# A nanobody against a Hyphomicrobiales DUF5666 protein

The target was a DUF5666 domain-containing protein from Hyphomicrobiales, possibly a single domain of it. Its site combined several strands with a short helix and neighbouring loops.

Target sequence: MRAPVFFQRFVFGAALVAATSALAASPPTRIRGTVETLTGDLLTVKQADGTETTIHLPPHLSVTALANSKLSDIKAGDYVGSAAVAGADGKLHAQEVHIFSETMRGVGEGHHPMAGPSQTMTNATVATVKADPSGSTLRLTYPGGEQAIEVGPDTRIVAIIPGDMALVKPGALVAVMVNPQGDGALTARAIQAEKDGVPPL

Starting nanobody: EVQLVESGGGLVQPGGSLTLSCAASGSTIEDDDVAWYRQAPGKKRELVAGIFGNGRLKYADSVKGRFTISRDNAKNSVYLQMNSLRAEDTAVYYCAVIDRELMVILHWGQGTLVTVSS

The predicted pose of the binder on its target:
């Protein structure tokens, strides 16, 4: 496995990544960490590497949270997303499954590669849920295709739920989506916040 | 701060037409996905029409062929043309701006009421 991953990284890396980085601003940065302070509209987040980052919060900022869920909470017709990795068995194995609110139906719909080796994201409507003691399968459909996603006992399953700024308090885990300002300052576009001990994605 | 202001709602007879407008201020929205949602009394808010990545249009099955979403980036605005209106189209209609990469609703409008009544 190390040789294929190393080989795959090597093939993937040099020319396309460098060109993309040189021409485009990085995509909106996701700052993950623990809230240090929130004073007025200035949020300071301490990241795992010890970096402290100050982020400007606009008014009426979107805040979401996650609720723990389980496979039996997923039914045909639900809109879900799943990051999955192709295994040696030729099957897609979910790393996580997140249940979207119905208001998000259609957003990001499809199947596309992610940064990890053999990693994909599928955002789609659940066609079937097959629960089986030997392994469970979600069959997901989107315009132009379908995917079967294998769900194991360790797969994180969550529902995306509304949050509010009251969740953004010292000690809380957050993922803050930011855009750089013209002067290098960071402004939040959205926050996913810890709620009831359930951390953001 | 981005604000979304909907207009164009009102009372209309079955079979009639309305054009809803959504004007954004505070920032441009041309790089974002945009959508119209509606919420009838006692119902969940549902997607009516959206303009998603690469300009892909999506409509709810109940409105296909009758409603048309469009955007005018020069006016920083989103529109919903509603034709052949039916009683079941009665709802509060909301404009939404969606971050394409983060897949999160950034902003909602305040809503505009459409009532279809004979």
């Amino acid at each position: 496995m190390r040789a294929p991953v190393f080989f795959q990284r090597f093939v993937f890396g040099a020319a396309l990544v460098a060109a993309t980085s040189a021409l485009a601003a990085s995509p909106p940065t996701r700052i993950r960490g623990t809230v240090e302070t929130l004073t007025g509209d200035l949020l300071t987040v301490k990241q795992a590497d010890g970096t402290e980052t100050t982020i400007h919060l606009p008014p009426h900022l979107s805040v979401t949270a996650l609720a723990n869920s389980k496979l039996s909470d997923i039914k045909a017709g639900d809109y879900v997303g799943s990051a999955a990795v192709a295994g040696a068995d030729g099957k897609l194995h979910a790393q996580e499954v997140h249940i979207f609110s119905e208001t998000m139906r259609g957003v990001g719909e499809g199947h596309h590669p992610m940064a990890g080796p053999s990693q994909t994201m599928t955002n789609a409507t659940v066609a079937t849920v097959k629960a089986d003691p030997s392994g469970s399968t979600l069959r997901l459909t989107y315009p132009g295709g379908e995917q079967a996603i294998e769900v194991g006992p360790d797969t994180r399953i969550v529902a995306i739920i509304p949050g509010d700024m009251a969740l953004v308090k010292p000690g809380a885990l957050v993922a803050v989506m930011v855009n750089p300002q013209g002067d290098g300052a960071l402004t939040a576009r959205a926050i996913q916040a810890e709620k009831d001990g359930v951390p953001p994605l | 701060e981005v604000q979304l202001v909907e207009s164009g709602g009102g009372l209309v007879q079955p079979g009639g037409s309305l054009t809803l407008s959504c004007a954004a201020s505070g920032s441009t929205i041309e790089d974002d996905d945009v959508a119209w949602y509606r919420q009838a009394p006692g119902k969940k808010r549902e997607l009516v029409a959206g303009i998603f990545g690469n300009g892909r249009l999506k409509y709810a099955d109940s409105v296909k062929g009758r409603f048309t979403i469009s955007r005018d980036n020069a006016k920083n605005s989103v529109y919903l043309q509603m034709n052949s209106l039916r009683a079941e189209d009665t709802a509060v209609y909301y404009c939404a701006v969606i971050d394409r990469e983060l897949m999160v609703i950034l902003h909602w409008g305040q809503g505009t009421l459409v009532t279809v009544s004979s």

All structures and binding outcomes described here were computational predictions, not measurements. Residues are numbered sequentially along each chain, not by an antibody scheme.

At the start, the nanobody's CDR3 loop lay across the target's strands and helix, while CDR2 met the target loop running from Gly106 to Glu109. Each mutant was made from the running best, initially this design, and compared with it.

## CDR3 along the strands and helix

The first mutant, with tryptophan in place of Phe52 in CDR2 and leucine in place of Val104 in CDR3, ranked far lower. Phe52 had rested on the target's Gly106 and Val107, and Val104 against its Thr64. No reliable pose emerged, and either larger side chain may have crowded the interface.

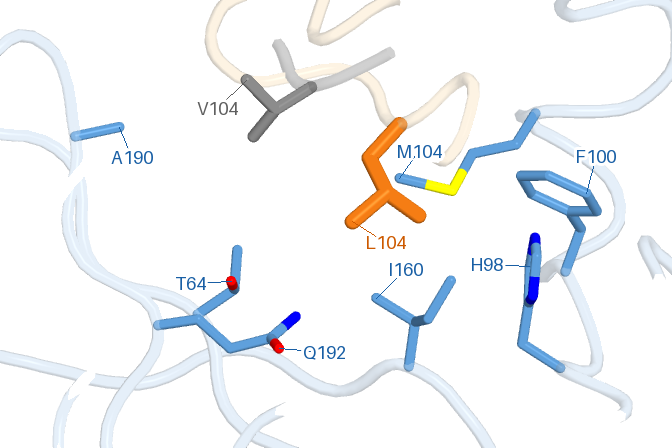
Leucine in place of Val104 near target Thr64, Met104 and Ala190, with the old side chain gray, the new one orange and target residues blue. Each close-up shows one of several predicted models, with close polar atoms joined by dashes; the description keeps to bonds found in a majority of the models.

Tyrosine in place of Asp99 in CDR3 also ranked far lower. The aspartate had formed a salt bridge with the target's Arg189. The mutant could not be placed with confidence, plausibly because a neutral ring cannot supply that charge pairing.

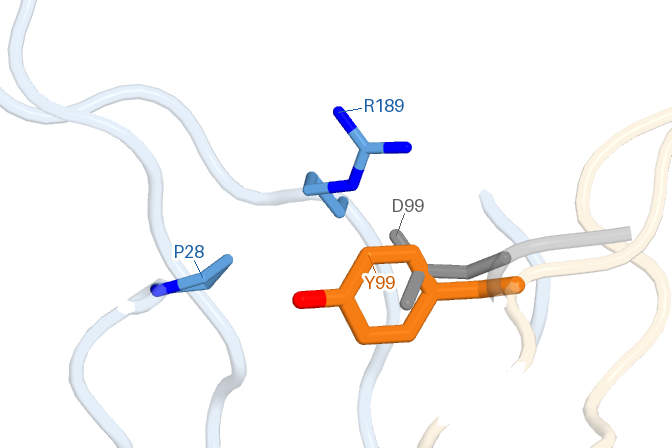
Tyrosine in place of Asp99, overlaid on the earlier pose beside target Pro28 and Arg189.

Combining methionine in place of Ile98, tryptophan in place of Val104 and aspartate in place of Leu106 gave a far lower rank. The original CDR3 residues had touched the target's Val107, Thr64 and Arg189, respectively. Aspartate might seem a natural partner for arginine, but no dependable pose formed, and the three effects could not be separated.

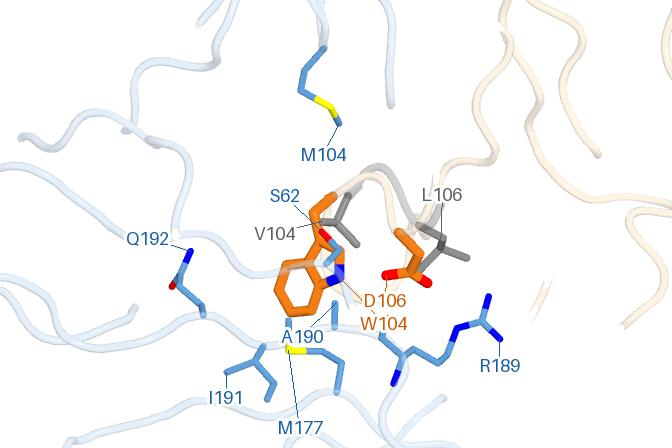
Tryptophan in place of Val104 and aspartate in place of Leu106, overlaid on the earlier pose near target Ser62, Met104 and Arg189.

With glutamate in place of Ile105, the nanobody ranked lower. This CDR3 isoleucine had leaned on the target's Met104 while its backbone hydrogen-bonded to target Ser62. The new pose was uncertain, but a charge probably suited the nonpolar methionine poorly.

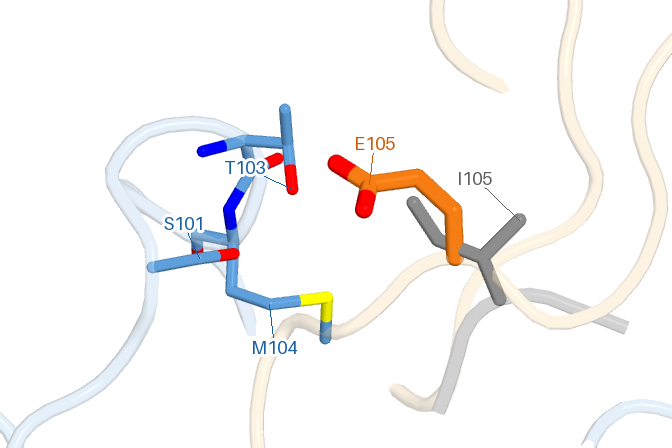
Glutamate in place of Ile105, overlaid on the earlier pose by target Ser101, Thr103 and Met104.

Proline in place of the same Ile105 ranked far lower and left the pose unresolved. Proline restricts the backbone and lacks an amide hydrogen, so it may have disrupted the bond to target Ser62 as well as the packing.

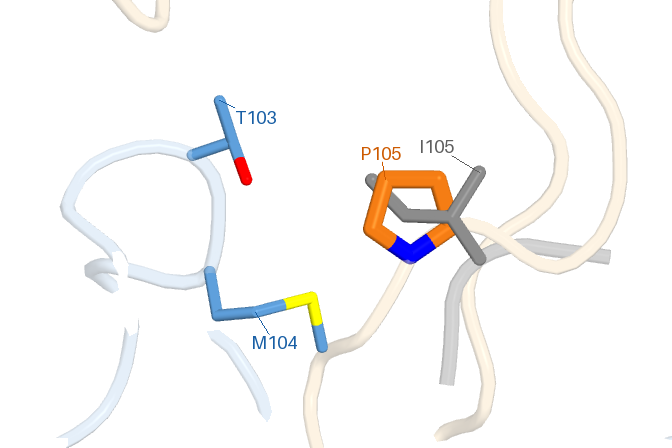
Proline in place of Ile105, overlaid on the earlier pose by target Thr103 and Met104.

Lysine in place of Val104 together with leucine in place of Ile105 likewise ranked far lower, without a trustworthy pose. A long, charged side chain near target Thr64, or altered branching against target Met104, could have been responsible.

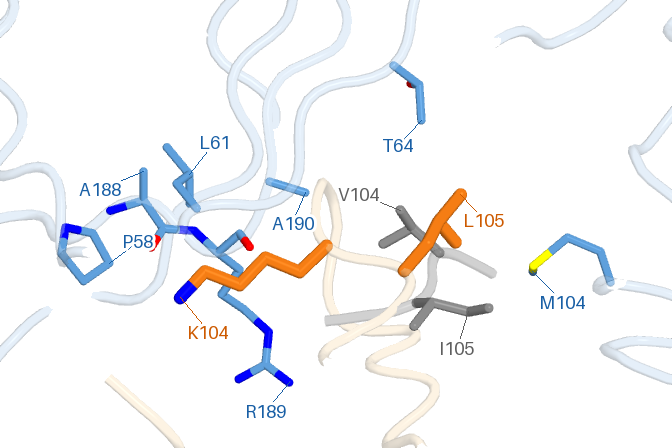
Lysine in place of Val104 and leucine in place of Ile105, overlaid on the earlier pose near target Thr64 and Met104.

## Around the target's Arg189 and Thr64

Glutamate in place of the nanobody's Asp99 ranked far higher and became the running best. It kept the salt bridge to target Arg189 and added packing against target Met177, suggesting that one extra methylene gave useful reach without sacrificing charge. Elsewhere, binder Leu102 gained contact with target Ile191 and Gln192, while binder Phe52 and Met103 lost touch with target Gly106 and Val107, respectively.

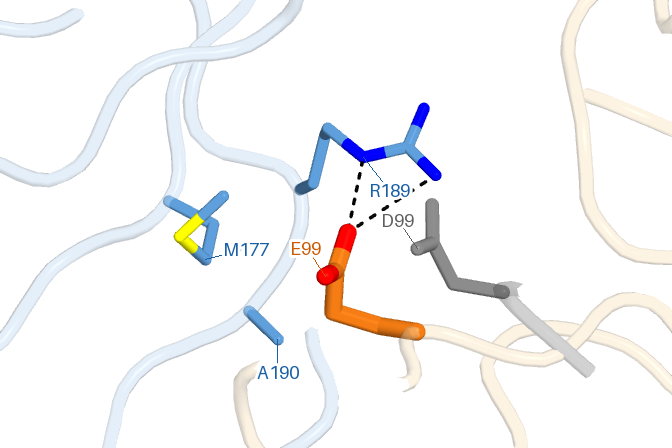
Glutamate in place of Asp99, with target Met177, Arg189 and Ala190.

Next came aspartate in place of Glu99 with threonine in place of Val104, which ranked far lower. Aspartate retained the salt bridge but no longer reached target Met177. Valine had by now packed against target Ser62 and Thr64, whereas threonine hydrogen-bonded to Ser62. Undoing the preceding gain was the likeliest cause of the drop.

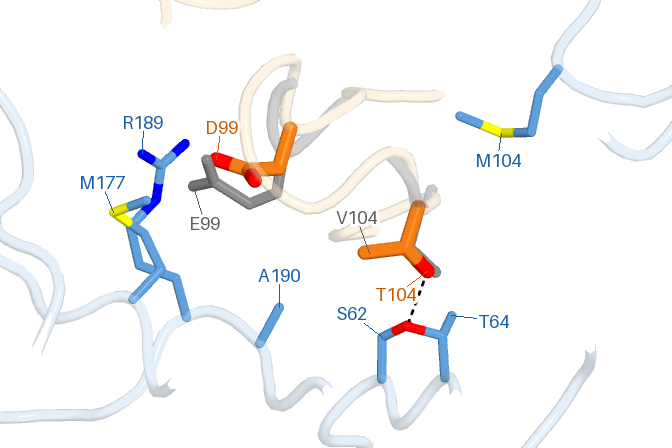
Threonine in place of Val104 and aspartate in place of Glu99, with target Ser62, Thr64, Met177 and Arg189.

Methionine in place of Arg100, again with threonine in place of Val104, ranked higher, and both CDR3 mutations were carried forward. Methionine lay against target Val107 as arginine had, and threonine, similar in shape to valine, stayed against target Thr64. A nonpolar neighbour may have suited Val107 better, but no new contact explained the gain, and neither mutation was tested alone.

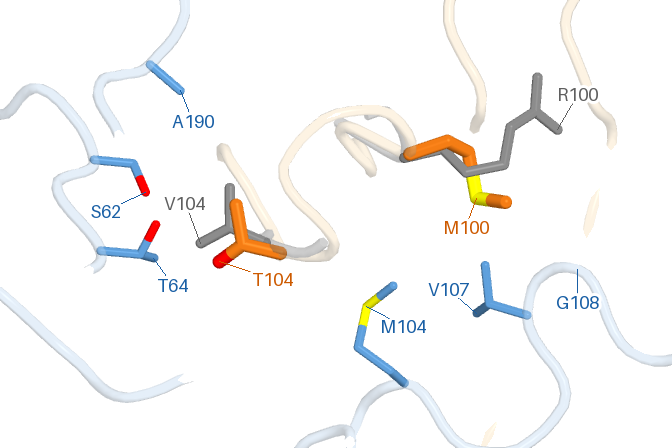
Threonine in place of Val104 and methionine in place of Arg100, with target Ser62, Thr64 and Val107.

## The nonpolar patch and its borders

A mutant with glutamate in place of Asp31 in CDR1, asparagine in place of Phe52 and histidine in place of Leu106 ranked far lower. Asp31 had only grazed target Ala25, while Phe52 had covered target Val107 and Leu106 had lain along target Arg189. Making those two packing residues more polar may explain why no convincing pose remained.

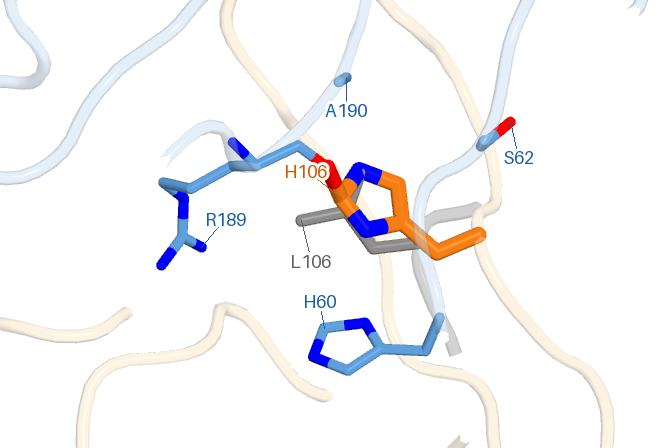
Histidine in place of Leu106, with target His60, Ser62 and Arg189.

Phenylalanine in place of both Leu102 and Leu106 in CDR3 ranked far lower. Leu102 had occupied a patch on the strands formed by target Met177, Ala190, Ile191 and Gln192, with Leu106 beside target Arg189. The pose was too uncertain to show which ring fitted badly.

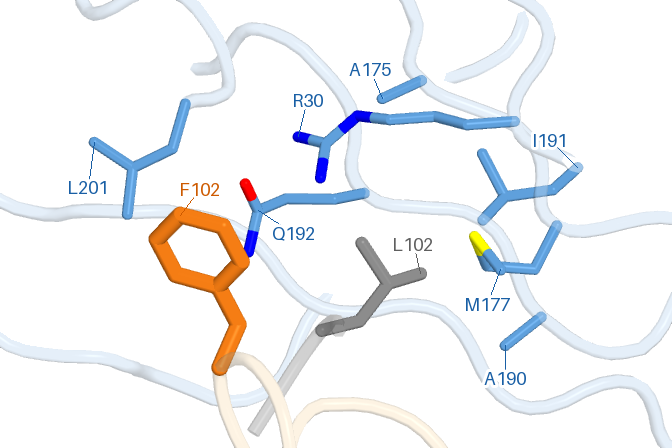
Phenylalanine in place of Leu102, overlaid on the earlier pose among target Ala175, Met177, Ile191 and Gln192.

The rank was also far lower with tyrosine in place of Asp31, tryptophan in place of Asp32 and valine in place of Met103. In CDR1, Asp32 had made its own salt bridge to target Arg189, and in CDR3, Met103 had reached target His98, Phe100 and Ile160. Losing either the charge or the reach could have mattered, though there was no reliable pose to inspect.

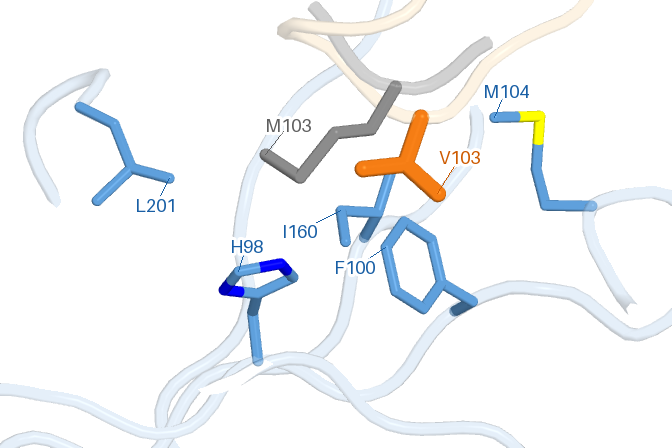
Valine in place of Met103, overlaid on the earlier pose near target His98, Phe100 and Ile160.

Glycine in place of Asp31, serine in place of Gly53 in CDR2 and phenylalanine in place of Leu102 together ranked higher, giving a new running best. Neither Gly31 nor Ser53 touched the target consistently. Phe102 kept leucine's partners and added target Ala175. Nearby, binder Glu101 gained packing against target Arg30, and binder Met103 exchanged target His98 and Ile160 for Met104 and Val107.

The ring may have filled the patch more fully, although the other two mutations could have contributed through loop shape. Its acceptance here suggested that phenylalanine at binder position 106 had been the problem in the earlier pair.

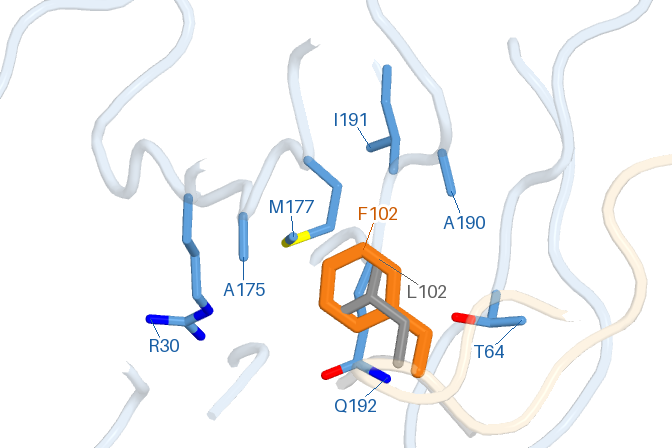
Phenylalanine in place of Leu102, with target Ala175, Met177, Ala190, Ile191 and Gln192.

## The charged rim

Leucine in place of Lys58 in CDR2 ranked lower. It preserved the contact with target Gly106 but lost the salt bridge to target Glu109, implying that lysine's charge contributed something packing alone could not.

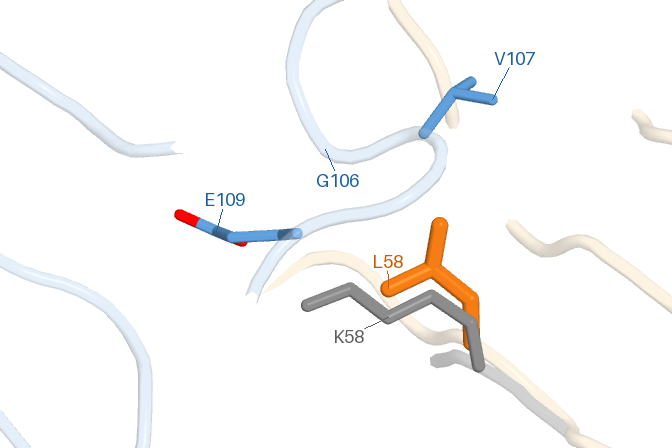
Leucine in place of Lys58, with target Gly106, Val107 and Glu109.

Tyrosine in place of Phe52, lysine in place of Glu99 and glycine in place of Glu101 ranked far lower as a set. Phe52 had by then only brushed target Val107. Both glutamates had touched target Met177, with Glu99 pairing with target Arg189 and Glu101 with target Arg30. No firm pose emerged, probably because both acids were gone and a positive charge had been introduced near the arginines.

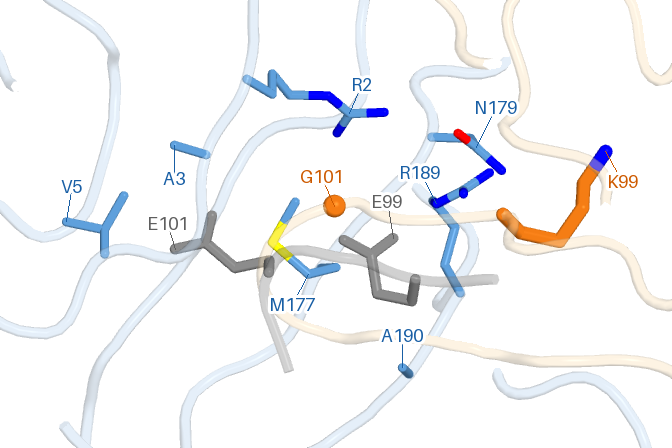
Lysine in place of Glu99 and glycine in place of Glu101, overlaid on the earlier pose near target Met177 and Arg189.

## The whole interface

The best design overall carried Gly31, Ser53, Glu99, Met100, Phe102 and Thr104. It ranked far higher than the start, with a confidently predicted interface.

Final nanobody: EVQLVESGGGLVQPGGSLTLSCAASGSTIEGDDVAWYRQAPGKKRELVAGIFSNGRLKYADSVKGRFTISRDNAKNSVYLQMNSLRAEDTAVYYCAVIEMEFMTILHWGQGTLVTVSS

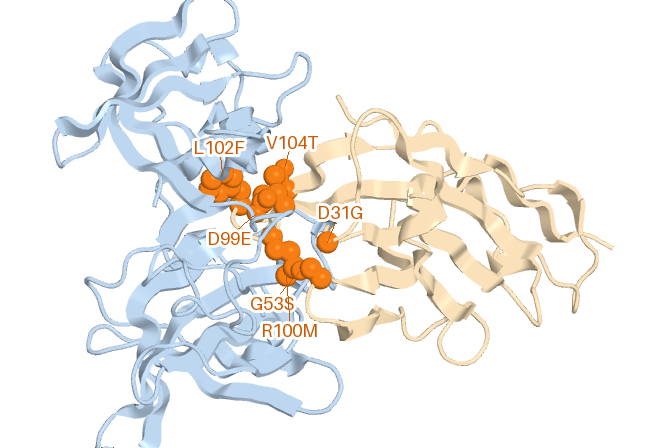
The final complex, with the target pale blue, the binder pale orange and side chains that differ from the start as orange spheres.

The predictions favored a binder with nonpolar CDR3 packing bordered by complementary charges. The clearest preference was for glutamate at binder position 99, long enough to meet both Arg189 and Met177 on the target. Single mutations also supported binder Lys58 opposite target Glu109, and binder Ile105 against target Met104 with its backbone bonded to target Ser62.

Evidence from combined mutations was less direct. On the binder, it favored acids at 32 and 101, phenylalanine at 52 and 102, methionine at 100 and 103, a small branched residue such as threonine or valine at 104, and leucine at 106. The predictions argued against removing the salt-bridging charges, putting glutamate or proline at 105 and, more tentatively, adding bulk at 104 or a polar or aromatic side chain at 106.